Researcher: The target is bacterial holo-[acyl-carrier-protein] synthase, and the binder is a nanobody.

Target: MIVGLGIDVARVDRIEDYLNRFGDRFIARVCTESEQREAARYSHTKSKANHLAGRIAAKEAASKALGTGFSGGVSWKDFEIVRQAGGCPLLRATGVAAQKMSQRGVSNVVLSISHDGGIAAAVVVFEGE

Starting nanobody: EVQLVESGGGVVQPGGSLRLSCVASRIKESSDLMAWYRQTPGNQRDWLATIDLDKNPVYADSVKGRFTVSRDNAKNTVYLQMNSLRPEDTALYYCRDLYSPYWGQGTLVTVSS

Co-folded model of the target and the binder:
């Protein structure tokens, strides 16, 4: 049974602007350590912004699926987009987000991310009983 | 949507080389994360290499040093250069966009004396 759904889009050019203005401090505010290491592999600001736009859209979509946005103790770092080498991106939650997901009976999380035309889009589905 | 098209497979002697290509036939921009896999009959697809939009590669241990993944973003094409080929490299080779579920038909590589 679907117990939550969120969609978000992020403009790569806006993320690029944030990177140009704030650099790694921007990344450190919204990304976990693991996500920061993945982003650091990109040497060009535009490709880094494209990558991060997908991650940001995914976290926004997750916060919408939870119904909270980034309020009530739910923070950007409560959501982590994880990936094994050769694997598709997956969503993991910790902290307050994970607690609220458990309270809603979330047993599975489905994530899809797409990029095109300077836009990153993400959809998050929470499944439960 | 148009599937990914792999090409460049063929029959080659042990120690030989092949270059595989993967072309996305959509007008969509190049995807950030592209990967190569291979499959032998009766087995799951094995991951070989991933390349990001900034052309940083990651390799499975089994092919590191022998295979090189690269990409041409203007052509929306990803390549796999395979050197020092061995009989155990005989497989159907696939590319994949890690942000999507698409699998192509694959391209067959046969390494035999």

Where is the site?

Modeller: Numbering each chain sequentially, it spans the target's R41 to R55, the R83 to P89 loop, and I113 to G118. Every structure and outcome here is computed, with no experiment to confirm it.

Researcher: The first round changes the binder's D to N at position 52 and N to T at 56, in CDR2. D52 rests on target Y42, and N56 hydrogen-bonds to R41's backbone. Any binding penalty?

Modeller: Yes, a large predicted penalty. The nanobody finds no reliable placement, and either replacement could be responsible.

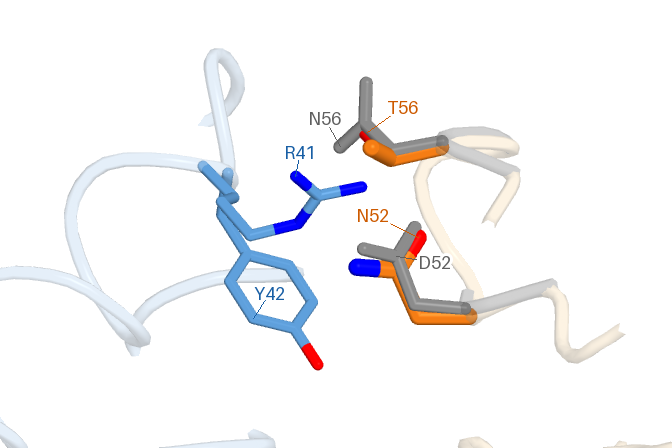
Replacements at 52 and 56 overlaid near R41 and Y42, with old side chains gray, new ones orange and target residues blue. The close-ups each come from a single predicted structure, whose polar contacts are dashed; only those that persist from model to model count as bonds in the text.

Researcher: Is binding impaired by D to G at position 54? This CDR2 aspartate hydrogen-bonds to target S43 and H44 and touches Y42 and S47.

Modeller: Yes, severely in the prediction, which leaves the pose uncertain. Glycine has no side chain for those bonds, and may loosen the loop.

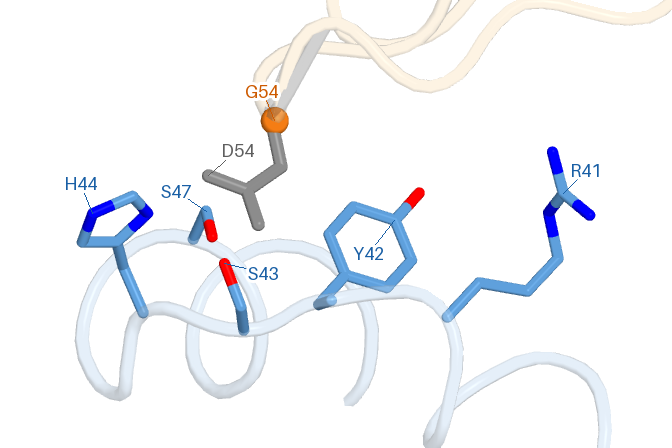
D to G at 54, overlaid near S43 and H44.

Researcher: Does D to N at position 52 alone, against target Y42, make a better binder?

Modeller: Yes, a far better one as modelled, so it carries forward. N52 keeps Y42 and hydrogen-bonds to R41's backbone, while binder N56 gains a bond to R41. Unlike aspartate, the amide can donate to a carbonyl, which probably helps. This also implicates T56 in the first round.

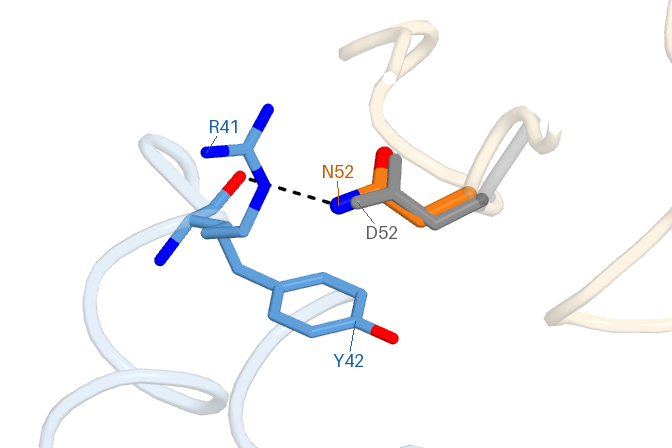
D to N at 52, beside R41 and Y42.

Researcher: In CDR3, L98 lies against target G86 and G87, while Y99 hydrogen-bonds to R55 and touches P89, I113 and H115. Would ordering L to F at position 98 with Y to R at 99 give me a better binder?

Modeller: No, a much worse predicted binder, with no dependable pose. Arginine might repel R55, but the effects aren't separated.

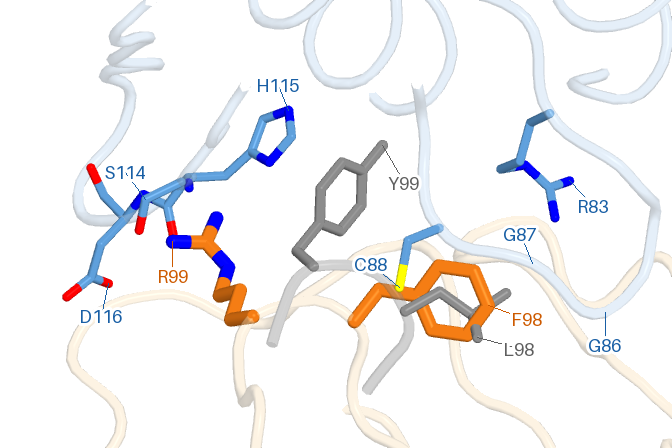
Replacements at 98 and 99, overlaid near G86, G87 and H115.

Researcher: Any penalty from R to Y at position 96, where CDR3 only grazes target C88?

Modeller: Yes, a heavy computed one, and docking becomes uncertain. So faint a contact doesn't explain it; R96 may support its own loop.

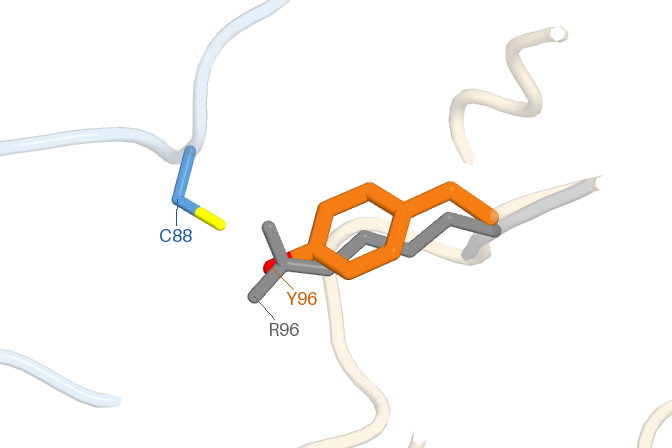
R to Y at 96, overlaid near C88.

Researcher: Is binding impaired by T to V at position 50 with P to E at 57? In CDR2, T50 hydrogen-bonds to target A85's backbone, and P57's backbone to R41.

Modeller: Yes, the model has it badly impaired, without a settled pose. Valine lacks threonine's hydroxyl, though either replacement could be the cause.

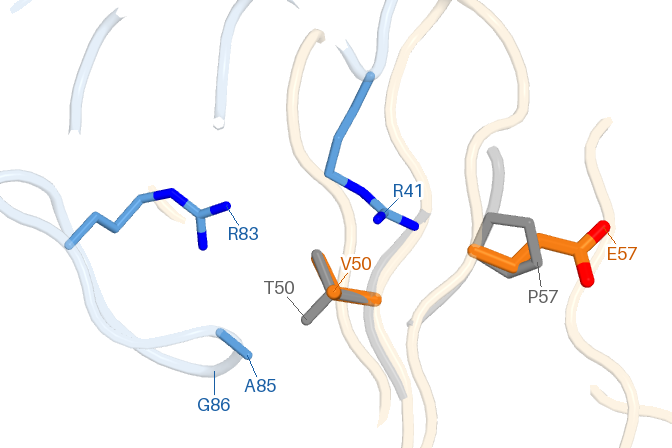
Replacements at 50 and 57, overlaid near A85 and R41.

Researcher: Does D to L at position 54, the partner of target S43 and H44, improve the binder?

Modeller: No, it's predicted to be far worse, with no trustworthy placement. Leucine is similar in shape, so the missing polar group probably matters.

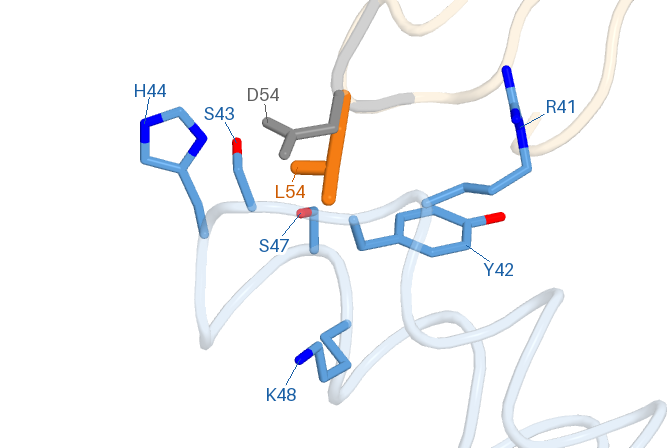
D to L at 54, overlaid near S43 and H44.

Researcher: CDR1's D32 hydrogen-bonds to target Y42, and L98 covers G86 and G87. Should I order D to T at position 32 with L to K at 98?

Modeller: No, expect a much worse binder, its pose unresolved. Threonine may fall short of Y42, or lysine may bury a charge.

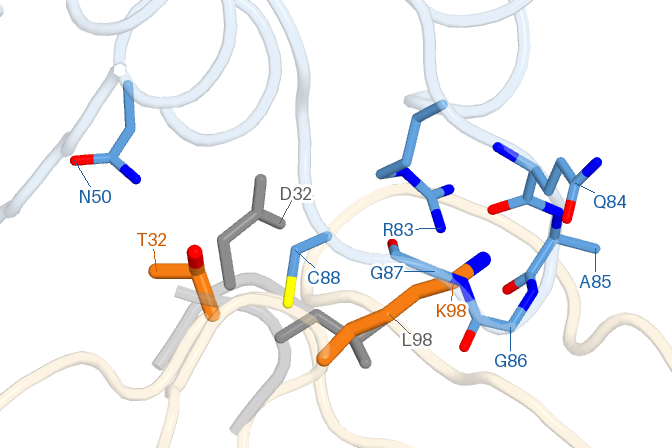
Replacements at 32 and 98, overlaid near N50, G86 and G87.

Researcher: Any penalty from E to D at position 29 with V to Q at 58? CDR1's E29 hydrogen-bonds to target D116 and G117, despite sharing D116's charge. CDR2's V58 brushes R41 and A85.

Modeller: None; it's a clear predicted bonus, and both join N52 in the best design so far. D29 keeps the bonds and the like charge but stops pressing on D116. Q58 nestles against R41 and A85, and binder N56 also settles against R41. Glutamine's reach may help, but neither replacement is isolated.

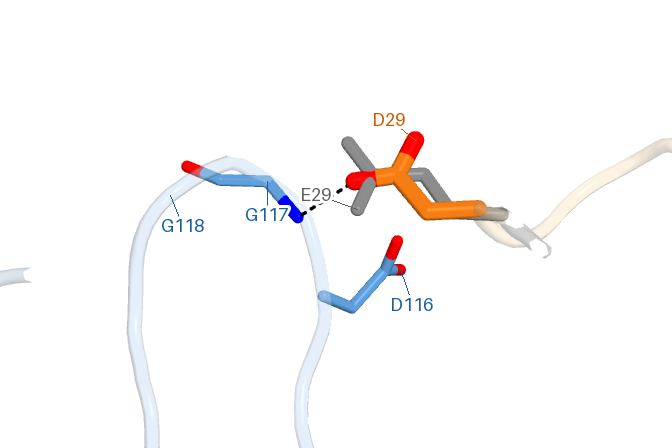
E to D at 29, beside D116 and G117.

Researcher: Is binding impaired by L to V at position 33 with L to Y at 98? CDR1's L33 leans on target R83, and L98 on the two glycines.

Modeller: Yes, greatly as computed. The nanobody docks differently, with Y98 at target R29, E60 and W76, and V33 making no lasting contact. Either size change might spoil the original fit.

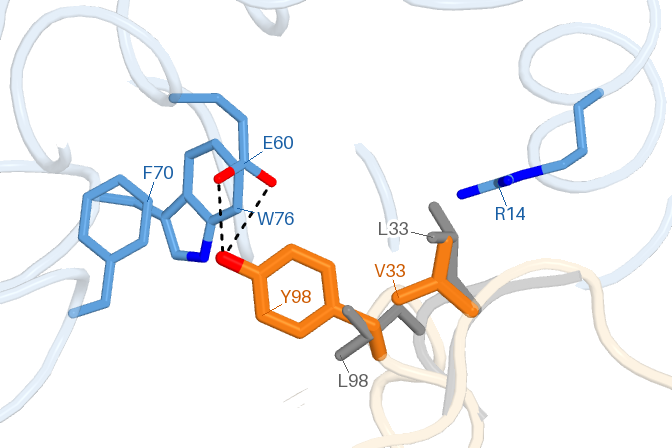
Replacements at 33 and 98, overlaid near E60 and W76.

Researcher: Does N to V at position 52 make a better binder? N52 bonds to target R41's backbone and touches Y42.

Modeller: No, a far worse one in the model, with no convincing pose. Like aspartate, valine lacks a side-chain donor, which probably counts here.

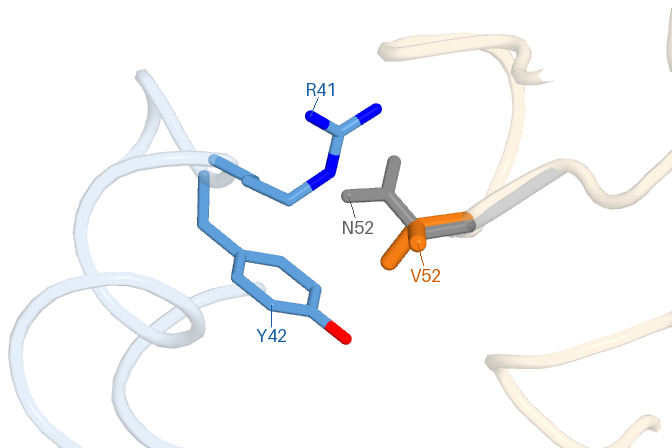
N to V at 52, overlaid near R41 and Y42.

Researcher: Would ordering D to F at position 54 give me a better binder? D54 now bonds to target S43, H44 and S47.

Modeller: No, a much worse predicted binder that lacks a clear placement. A ring could stack on Y42 or H44, but apparently can't replace the hydrogen bonds.

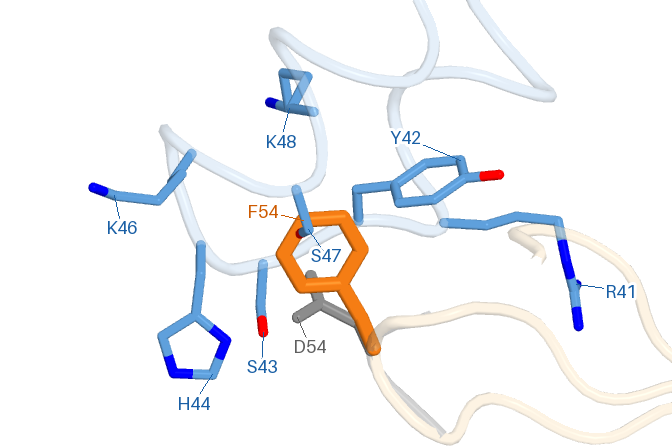
D to F at 54, overlaid near Y42 and H44.

Researcher: At those same polar and glycine patches, any penalty from D to N at position 54 with L to A at 98?

Modeller: Yes, a large computed penalty, and the pose is in doubt. Alanine covers less of the glycines, so this doesn't show that asparagine alone is harmful.

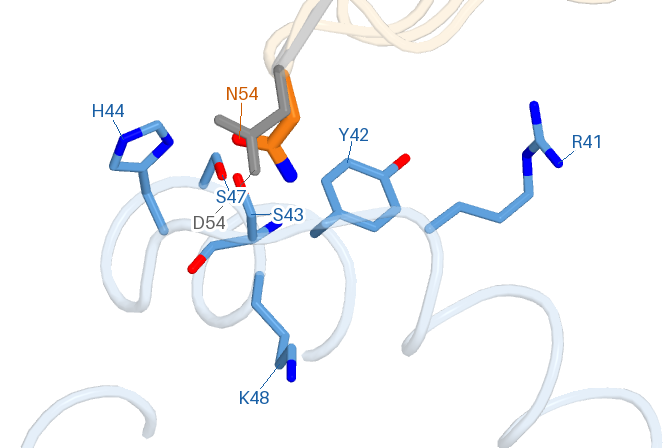
D to N at 54, overlaid near S43, H44 and S47.

Researcher: Is binding impaired by S to N at position 100, a CDR3 residue without regular target contact?

Modeller: No, predicted binding is roughly preserved. Asparagine finds no partner either, which probably explains it. Serine stays.

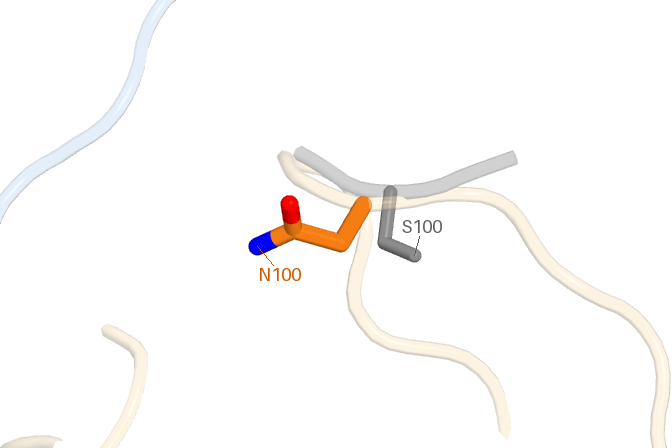
S to N at 100, with no target residue close enough to draw.

Researcher: Does P to A at position 57, whose backbone bonds to target R41, make a better binder?

Modeller: No, it's about the same as modelled, so proline stays. A57 only skims R41, and binder N56 loses its bond to R41's backbone, suggesting these bonds are dispensable here.

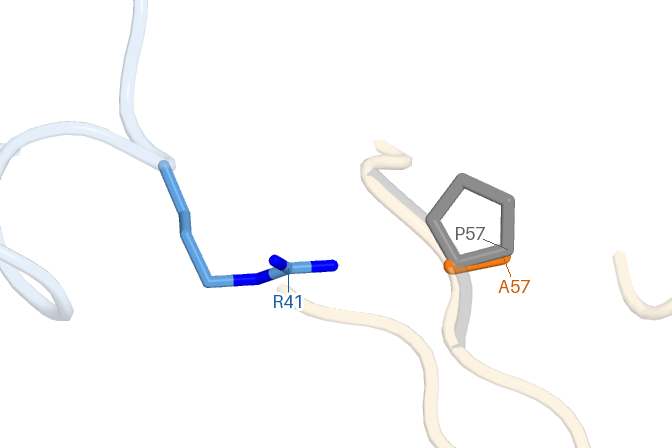
P to A at 57, beside R41.

Researcher: Should I order D to N at position 29 with N to S at 56? D29 bonds to target D116 and G117, and N56 to R41.

Modeller: No, the prediction is far worse, in another pose. N29 just brushes target R14 and D17, and S56 holds nothing consistently. Removing the like charge sounds helpful, but serine may be too short for R41; the pair can't be untangled.

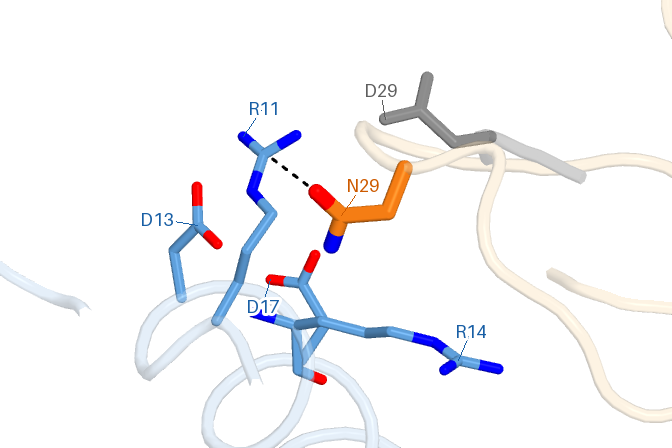
D to N at 29, overlaid near R14 and D17.

Researcher: Any penalty from Y to F at position 99? Y99 bonds to target R55 and sits against P89, I113 and H115.

Modeller: Yes, a large predicted one. The pose moves, F99 has no stable contact, and binder L33, Y37 and T50 lose their hold on the R83 loop. Only a hydroxyl is removed, so its bond to R55 probably anchors the arrangement.

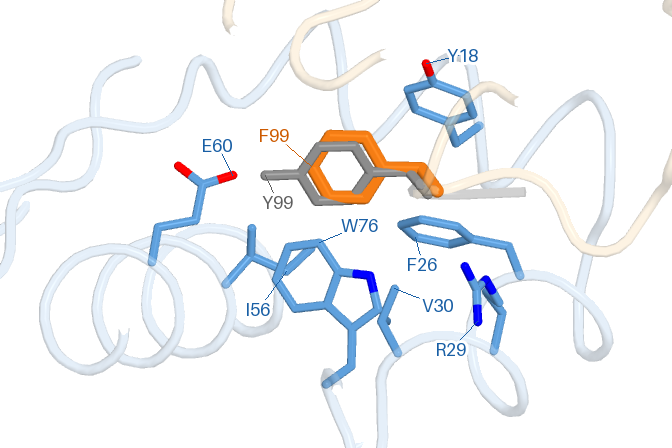
Y to F at 99, overlaid near F26, I56 and W76.

Researcher: Is binding impaired by L to F at position 98 alone, over target G86 and G87?

Modeller: Yes, strongly in the model. F98 meets R83 and P89 instead, the nanobody shifts, and its L33, Y37 and W47 lose contacts with that loop. Leucine's size and shape probably suit the glycines better.

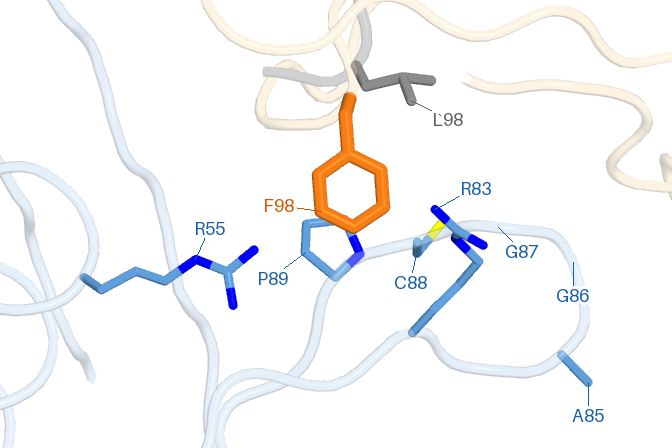
L to F at 98, near R83 and P89.

Researcher: Which design is best overall?

Modeller: The one with E to D at 29, D to N at 52 and V to Q at 58. It is predicted to bind far better than the start, with a confidently modelled interface.

Final nanobody: EVQLVESGGGVVQPGGSLRLSCVASRIKDSSDLMAWYRQTPGNQRDWLATINLDKNPQYADSVKGRFTVSRDNAKNTVYLQMNSLRPEDTALYYCRDLYSPYWGQGTLVTVSS

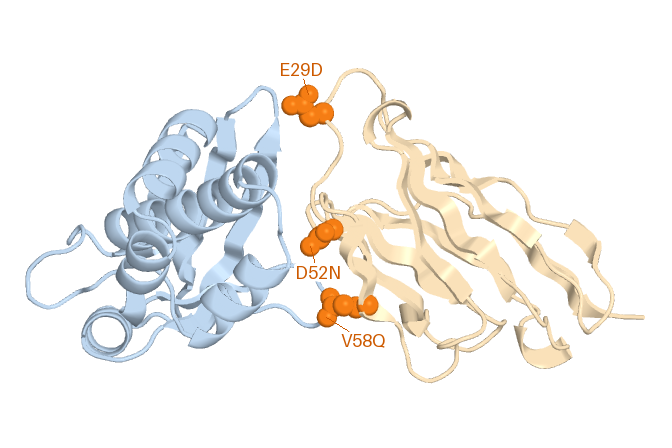
The final complex, with the target pale blue, the binder pale orange and changed side chains as orange spheres.

Researcher: What does this target want from a binder?

Modeller: The predictions favor polar CDR2 side chains along the target's R41 to S47: asparagine at 52 donating to R41's backbone, aspartate at 54 bonding to S43, H44 and S47, and probably asparagine at 56. In CDR3 they favor leucine at 98 over the glycines, tyrosine at 99 reaching R55, and arginine at 96 for unclear reasons. D29 and Q58 are supported only as a pair.

Binder L33, T50 and framework Y37 and W47 also hold the R83 loop, and D32 bonds to Y42 and H51, though none is tested alone. Positions 57 and 100 tolerate the mild replacements tried. The predictions argue against valine or aspartate at 52, glycine or hydrophobic side chains at 54, an aromatic ring at 98, and losing the hydroxyl at 99.